# Reshaping an antibody Fv against an S4 domain protein

The target is an RNA-binding S4 domain-containing protein from the FCB group.

Target sequence: MRIDLFLKVSGLLKTRSIASRAIGSGAVKLNGVRAKASASVEAGSVIELVIPDGTELTLKVLVVPENTNVSRKDRKSLYSVLSREE

Starting Fv, numbered sequentially along each chain: VH: QVQLVQSGSELKKPGASVRISCKASGYTRFPYIFNWVRQAPGQGLEWMGWINTDTGKPTYAQAFTGRFVFSLDTSVNTAYLQINSLEAGDTAVYYCARSPAGTLFTLNYWGQGTLVTVSS VL: QSALTQPPSASGSPGQSVTISCTGTSSDVGRLKYVSWYQQHPGSAPKLIIYEDDSRRSGVPDRFSGSKSGNTASLTVSGLQAEDEADYYCSSPLNETTMVFGGGTKLTVL

The two are predicted to dock like this:
Amino acid sequence: MRIDLFLKVSGLLKTRSIASRAIGSGAVKLNGVRAKASASVEAGSVIELVIPDGTELTLKVLVVPENTNVSRKDRKSLYSVLSREE
Amino acid sequence: QVQLVQSGSELKKPGASVRISCKASGYTRFPYIFNWVRQAPGQGLEWMGWINTDTGKPTYAQAFTGRFVFSLDTSVNTAYLQINSLEAGDTAVYYCARSPAGTLFTLNYWGQGTLVTVSS
Amino acid sequence: QSALTQPPSASGSPGQSVTISCTGTSSDVGRLKYVSWYQQHPGSAPKLIIYEDDSRRSGVPDRFSGSKSGNTASLTVSGLQAEDEADYYCSSPLNETTMVFGGGTKLTVL
């Protein structure tokens, strides 16, 4: 799954367009490196991002869903938060 | 935690220049943007423009092209606003505010403001 | 250069709800995009309370809510308290590189 779609489906960022903009602006790292919009995520991938309110997150991808229909209850089960800095 | 601390108030005569500093404290792993916002006495907020810490490139709102200059000293995490050829109408509080790169102007951290008074 | 229209004032009694509107212009450039809301108490800097139309900033009470329908955004303050008396500003990008604030609304708690 592309990282911009994963960020949207997991509820970390509100829309795919917002996710693509964050990636293009350097606000997202994948496995320690500035992410590219075309990058794919896998279980075990480490994502670092800053969300619009200024909170900085480091998370580990646990599950990459096969489709985009993820319930709100299941969104947080797709990743674990390794650190949060507000 | 992020804090923005601005330089103190200024009293200037018309035609002088002023330079306001805005120092960011707190660590961040990501590029961010300093915004400048003006508030004249009893008036609303007016966005003046921004400068990107990654590129050093300023962008100015149309009304603020010319006498207003944004700059950075990244070695001390400080943004500057210089106002040249001061006019009485420049009397205002000037705020710096930060946004994460790519958030389209979510101004999530604000300085305390700097009052500039221009009086003859 | 304000392109966003807010009522100059709003008021409510403690415990009531108040809604503040923010309307973009009819032009494509001036239509609302992602709306943020800022609260400013007298003598203080503004602070972000709502971003991306309806997302509350961490630490903002859930009695503050944002919404957007068409070209009008709304900030609703429910369970009104004395400390909610402040000026409120909406903002929206004009394009990829510029933004604008609304004219501001003075909220009075009666």
């Amino acid at each position: 799954m592309r990282i911009d779609l994963f960020l949207k489906v997991s509820g970390l960022l509100k829309t795919r367009s917002i996710a693509s903009r964050a990636i293009g602006s350097g606000a997202v790292k994948l496995n320690g490196v500035r992410a590219k919009a075309s990058a794919s995520v896998e279980a075990g991938s480490v994502i670092e991002l800053v969300i619009p309110d200024g909170t900085e997150l480091t998370l580990k991808v646990l599950v990459v869903p096969e489709n985009t229909n993820v319930s709100r209850k299941d969104r947080k089960s797709l990743y674990s938060v390794l650190s949060r800095e507000e | 935690q992020v804090q923005l601390v601005q330089s103190g108030s200024e009293l200037k005569k018309p035609g002088a220049s002023v330079r306001i500093s805005c120092k960011a404290s707190g660590y961040t792993r990501f590029p961010y943007i300093f915004n400048w916002v003006r508030q004249a006495p009893g008036q609303g907020l007016e966005w003046m423009g921004w400068i990107n810490t990654d590129t050093g490139k300023p962008t100015y709102a149309q009304a603020f092209t010319g006498r207003f200059v944004f700059s950075l000293d990244t070695s001390v995490n400080t943004a500057y606003l210089q106002i040249n050829s001061l006019e009485a109408g420049d009397t205002a509080v000037y705020y710096c505010a930060r946004s994460p790169a790519g958030t389209l102007f979510t101004l999530n951290y604000w300085g305390q403001g700097t009052l500039v008074t221009v009086s003859s | 250069q304000s392109a966003l229209t807010q009522p100059p004032s709003a008021s409510g009694s403690p415990g009531q709800s108040v809604t503040i509107s923010c309307t973009g212009t009819s032009s494509d450039v001036g239509r609302l995009k992602y709306v943020s809301w800022y609260q400013q108490h007298p003598g203080s800097a503004p602070k972000l309370i709502i971003y991306e139309d309806d997302s509350r900033r961490s630490g903002v009470p859930d009695r503050f809510s944002g919404s957007k329908s068409g070209n009008t955004a709304s900030l609703t303050v429910s369970g009104l308290q004395a400390e909610d008396e402040a000026d409120y500003y909406c903002s929206s990008p004009l394009n990829e590189t510029t933004m604008v604030f609304g004219g501001g609304t003075k909220l009075t708690v009666l």

All structures and binding effects described here are computed by a model rather than measured.

## Mutant 1

With light Y51F, E52D and E96Y, the modelled interface deteriorates, so the starting Fv remains the working design. Light F51 still rests against target P52 and D53, and light D52 keeps the backbone hydrogen bond with target K14. In CDR-L3, however, Y96 only packs against target R21, where glutamate forms a salt bridge. That lost charge pairing is the likeliest cost.

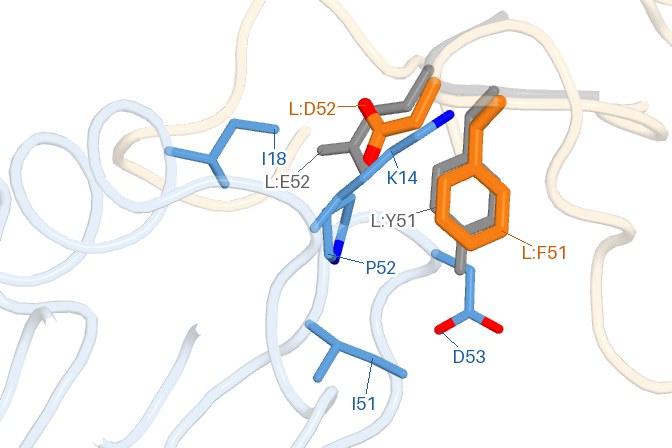
Light Y51F and E52D near target K14, P52 and D53, with old side chains gray, new ones orange and target residues blue. The close-ups each come from a single predicted structure, whose polar contacts are dashed; the text follows the consensus of the predictions, so the two can differ.

## Mutant 2

Heavy T103Y and light P93E improve the modelled interface, and both enter the working design. In CDR-H3, threonine reaches only target P52. The larger tyrosine also meets target L13, A22, V50 and I51, a nonpolar patch suited to its ring, and hydrogen-bonds to the V50 backbone. In CDR-L3, E93 turns an idle position into a salt bridge with R21 on a target helix. Either replacement, or both, could account for the gain.

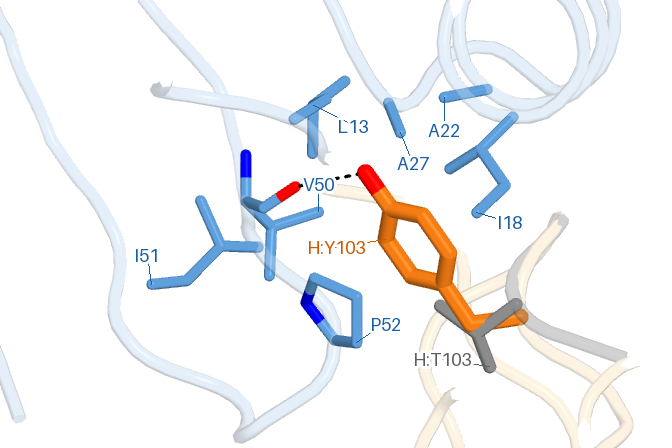
Heavy T103Y among target L13, A22, V50, I51 and P52.

## Mutant 3

Adding heavy D54E with light S58H and E96D is expected to give a stronger binder, and all three are carried forward. The acid swaps change little: heavy E54 retains the salt bridge to target R34, and light position 96 still only grazes target R21. Light H58 in CDR-L2 is the more plausible contributor, replacing serine's marginal contact with hydrogen bonding to target D53 and packing against D53 and E86.

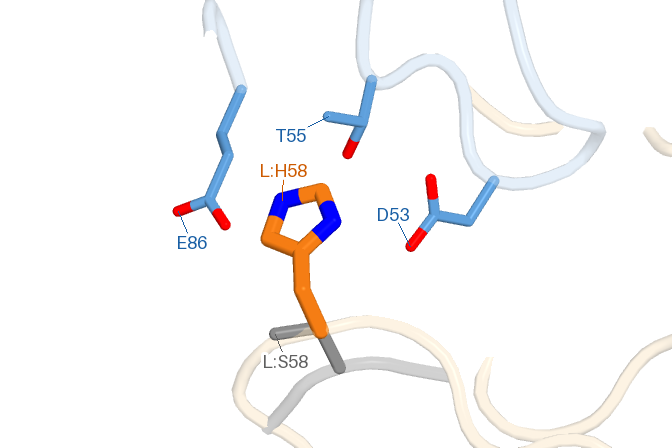
Light S58H beside target D53, T55 and E86.

## Mutant 4

Heavy L104M and T106S with light E52D leave the modelled interface about as good as before, and are not kept. Neither side chain at heavy 104 steadily engages the target. Heavy S106 adds a hydrogen bond to the target P52 backbone, and light D52 preserves the backbone bond with target K14. Light S55 loses its own bond to K14, perhaps offsetting any gain.

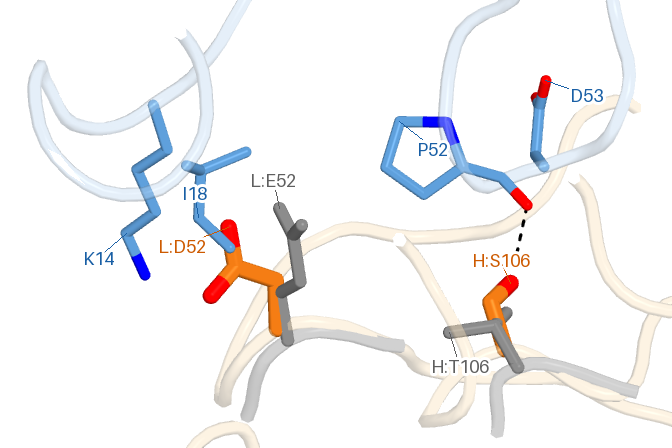
Light E52D and heavy T106S near target K14, I18 and P52.

## Mutant 5

By the model, heavy T28S and light S55D make binding neither more nor less likely, so the working design stands. Serine retains the hydroxyl group and the hydrogen bond from CDR-H1 to target E56. Light D55 forms a salt bridge with target K14, but nearby light E52 loses its backbone bond to that lysine, suggesting an even trade.

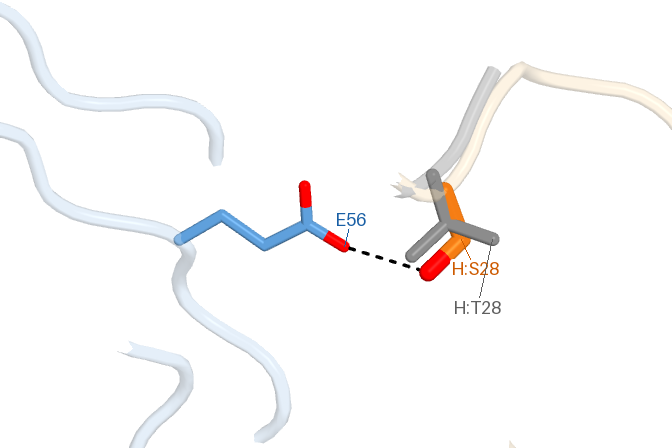
Heavy T28S beside target E56.

## Mutant 6

Heavy R29S and Y103S together make little difference to predicted binding and are set aside. Heavy S29 exchanges salt bridges to target E48 and E56 for a hydrogen bond to target K29, while heavy S103 keeps only target P52 from the tyrosine's patch. New backbone hydrogen bonds from heavy A101 and G102 to target S25 may compensate.

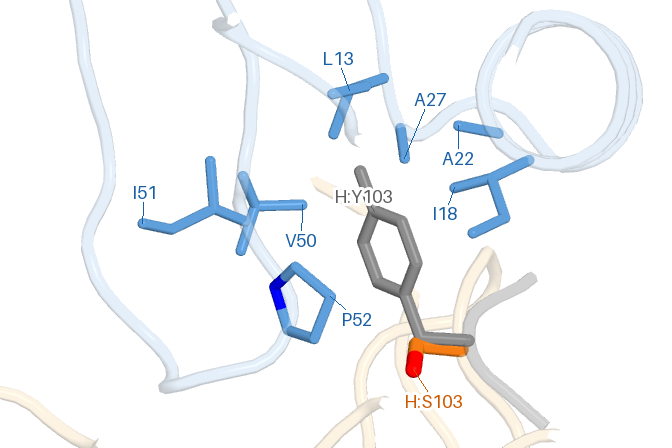
Heavy Y103S with target L13, A22, V50 and P52.

## Mutant 7

The mutant carrying heavy N108R and Y109L is expected to be a weaker binder and is dropped. At this end of CDR-H3, arginine shifts a hydrogen bond from the target P52 backbone to that of D53, and leucine loses tyrosine's faint contacts. Light R57 also loses its bond to the target D53 backbone, so the long new arginine may be disturbing its neighbours.

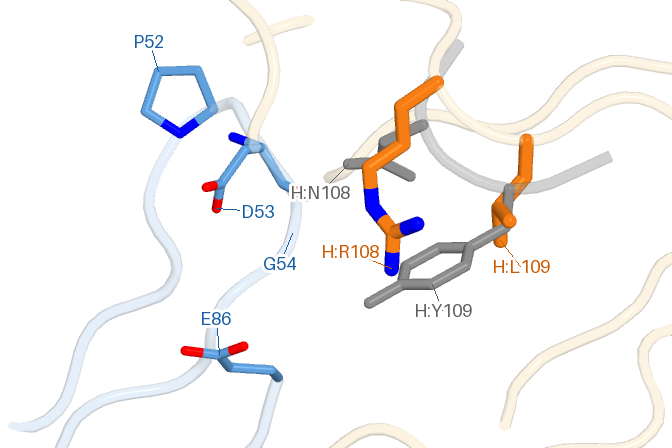
Heavy N108R and Y109L near target P52, D53, G54 and E86.

## Mutant 8

Predicted binding holds steady with heavy T28S, R29S and N108S, leaving the working design unchanged. Heavy S28 still bonds to target E56, and heavy S29 again trades salt bridges for a hydrogen bond to target K29. Heavy S108 stays against target D53 but loses the bond to the P52 backbone. The surrendered contacts appear dispensable, as can happen when water competes for polar groups.

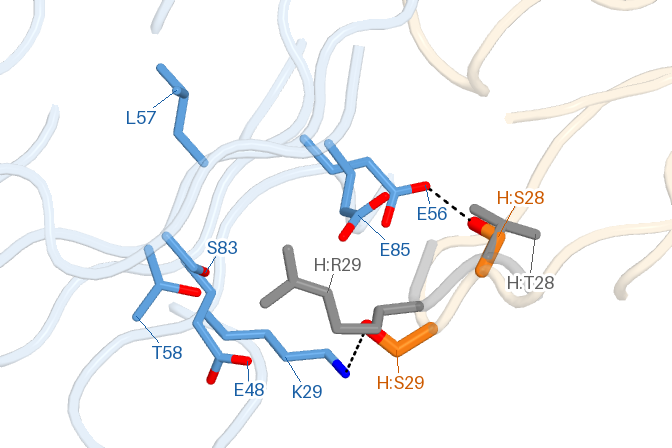
Heavy R29S and T28S near target K29, E48, E56 and T58.

## Mutant 9

Heavy T106S with light S55A is expected to bind about as well as the working design, which is retained. Heavy S106 again hydrogen-bonds to the target P52 backbone, whereas light A55 lacks the hydroxyl that bonds to target K14. These effects may cancel, or both may be small.

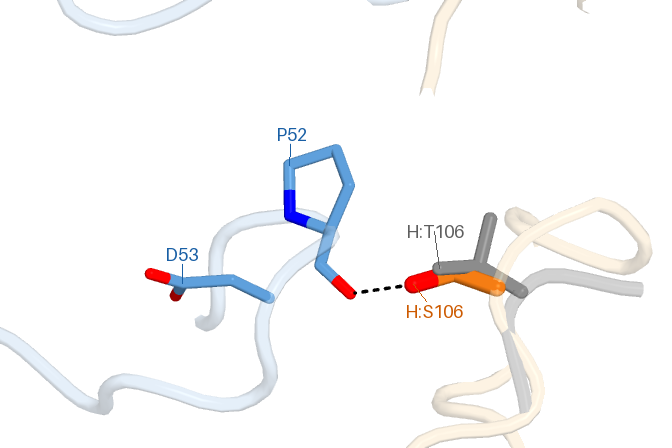
Heavy T106S beside target P52 and D53.

## Mutant 10

Heavy F30T and L104V make the Fv less likely to bind, by the model, and are discarded. The CDR-H1 phenylalanine lies across target A27 and the strand residues K29, E48, L49, V50 and E56, whereas threonine reaches only A27 and V50. Since heavy 104 has no lasting contact before or after, losing the ring is the probable cause.

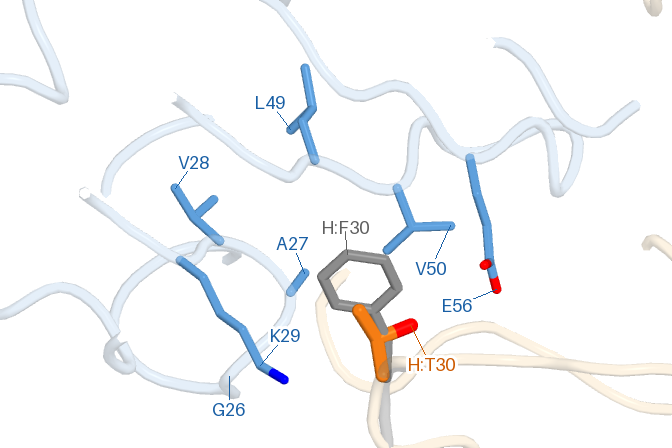
Heavy F30T against target A27, K29, L49, V50 and E56.

## Mutant 11

When heavy F30V and Y109H join light E93I, the modelled interface deteriorates sharply, and none is kept. Heavy V30 is hydrophobic but covers only target A27 and V50, suggesting that size matters here. Light I93 abandons the salt bridge to target R21, and heavy H109 merely brushes target G54. Light R57 and H58 also lose hydrogen bonding to target D53, so the large drop may reflect accumulated losses.

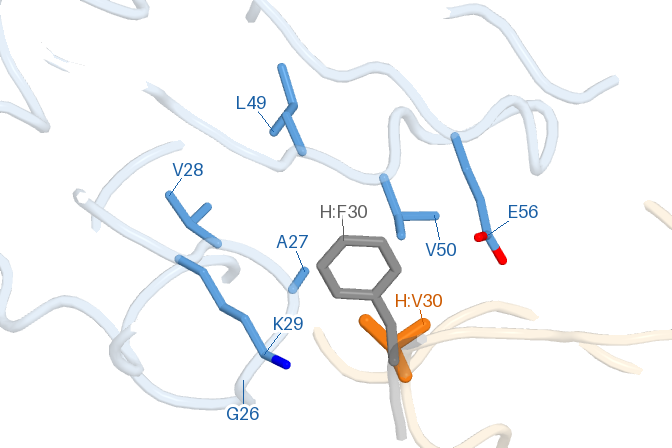
Heavy F30V against target A27, K29, V50 and E56.

## Mutant 12

Heavy P100I and T106F with light D54Y yield a weaker predicted binder, so the working design stays. The bulkier CDR-H3 residues find no new partners, still contacting target V50 and P52 respectively. In CDR-L2, tyrosine replaces a salt bridge to target K14 with a glancing contact. Lost charge pairing, crowding or both could be responsible.

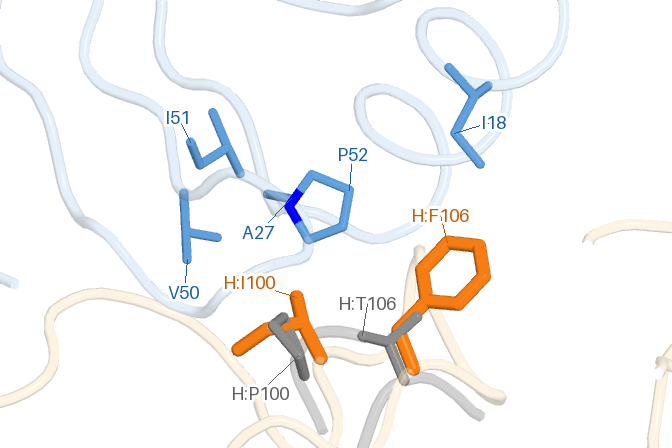
Heavy P100I and T106F near target V50, I51 and P52.

## Mutant 13

With heavy R29S, L104P and N108S, the modelled interface improves, and this becomes the working design. Heavy S29 hydrogen-bonds to target K29, and heavy S108 rests on target D53. Heavy P104 packs against target R21, which leucine does not steadily reach, and heavy Y109 gains a bond to the target G54 backbone. Both serines appear in the neutral mutant 8, which points to proline, perhaps through stiffening CDR-H3, although no mutant isolates it.

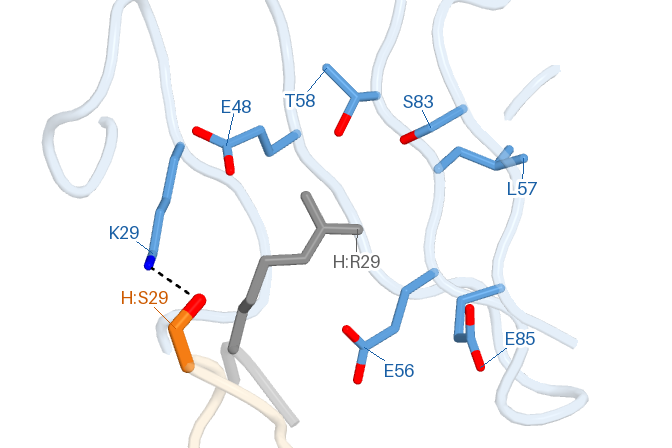
Heavy R29S near target K29, E48, E56 and T58.

## Mutant 14

Combining heavy K57E and Y103S with light H58S lowers the modelled likelihood of binding, and the mutant is dropped. Heavy 57 in CDR-H2 has no stable target contact with either charge. Heavy S103 withdraws from most of the nonpolar patch, and light S58 loses histidine's hydrogen bonds to target D53 and T55. Either loss could explain the decline.

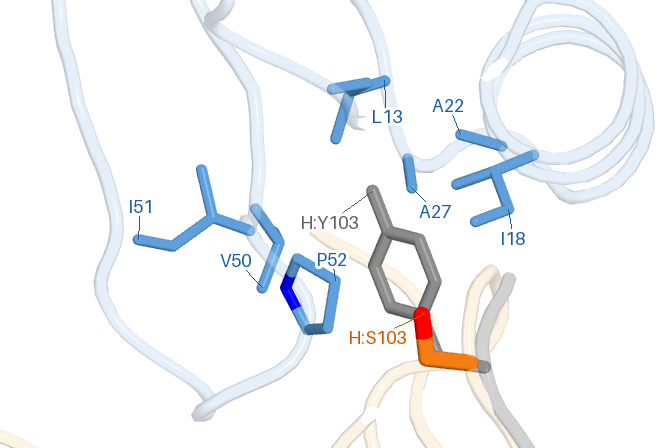
Heavy Y103S with target L13, I18, A22, V50 and P52.

## Mutant 15

Heavy S29R, Y103T and S108N, all returns to starting residues, are expected to weaken binding and are not adopted. Arginine forms salt bridges with target E48, E56 and E85, and asparagine regains its bond to the target P52 backbone, but threonine touches only P52. The restored polar contacts seemingly cannot make up for the tyrosine's broad packing.

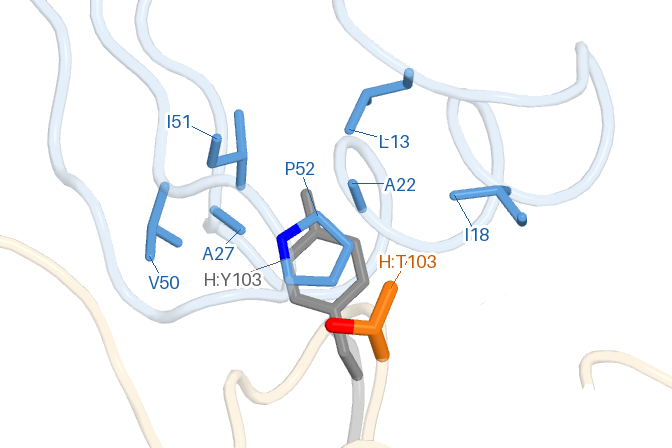
Heavy Y103T with target L13, A22, V50, I51 and P52.

## Mutant 16

After heavy F30V and P31G, the modelled interface deteriorates, and the working design is kept. Valine again reaches only target A27 and V50, while glycine loses proline's contact with target G26 and may loosen CDR-H1. The links from heavy S29 to target K29 and from heavy E54 to target R34 also vanish, consistent with a less settled fit.

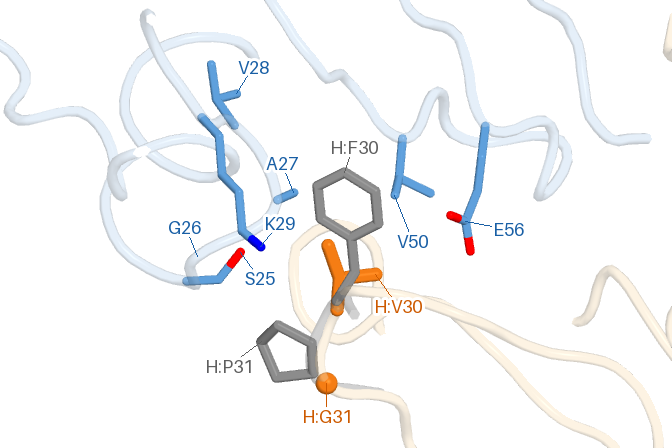
Heavy F30V and P31G near target G26, A27, K29 and V50.

## Mutant 17

Heavy P104E and S108V leave predicted binding essentially unchanged and are not carried forward. Heavy E104 only skims target R21 and S25, forming no salt bridge, and heavy V108 packs against target D53 as serine does. Proline therefore seems not to be essential at heavy 104, which weakens the stiffening explanation for mutant 13.

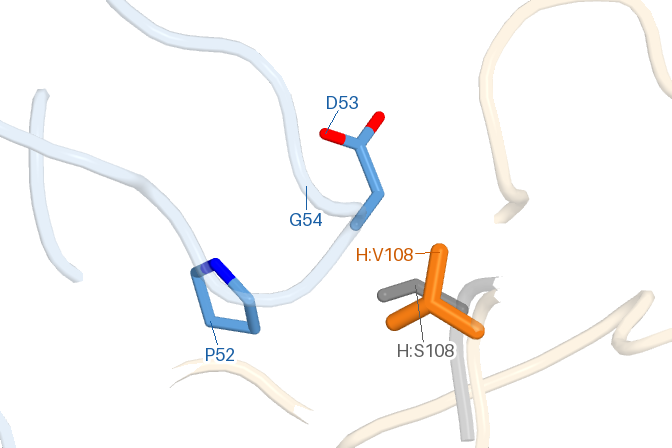
Heavy S108V beside target P52, D53 and G54.

## The resulting design

Mutant 13 is the best overall, with a confidently modelled interface and far better predicted binding than the starting Fv. It carries heavy R29S, D54E, T103Y, L104P and N108S, plus light S58H, P93E and E96D.

Final sequence: VH: QVQLVQSGSELKKPGASVRISCKASGYTSFPYIFNWVRQAPGQGLEWMGWINTETGKPTYAQAFTGRFVFSLDTSVNTAYLQINSLEAGDTAVYYCARSPAGYPFTLSYWGQGTLVTVSS VL: QSALTQPPSASGSPGQSVTISCTGTSSDVGRLKYVSWYQQHPGSAPKLIIYEDDSRRHGVPDRFSGSKSGNTASLTVSGLQAEDEADYYCSSELNDTTMVFGGGTKLTVL

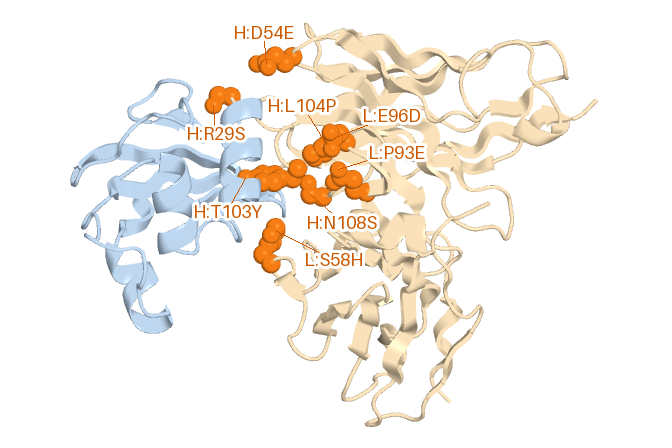
The final complex, with the target pale blue, the binder pale orange and side chains that differ from the start as orange spheres.

## What this target wants from a binder

The predictions favor large aromatic side chains at two heavy positions: F30 across the target strands, and Y103 on the patch around target L13, A22 and V50–P52. Around these, they favor acids facing the target's basic residues, with light E93 at R21, light D54 at K14 and heavy E54 at R34, plus light H58 hydrogen-bonding to target D53. Because the replacements come in groups, these assignments are inferences.

Heavy 28, 29 and 108 accept serine, and heavy 104 tolerates varied chemistry. Extra polar contacts do not by themselves ensure better predicted binding.

The clearest thing to avoid is shrinking heavy F30, which accompanies a predicted decline every time. Shrinking heavy Y103 is risky, though tolerated in one combination. The model also disfavors mutants that remove the salt bridges to target R21 or K14, or that put bulky side chains at heavy 100, 106 or 108, beside target V50–D53.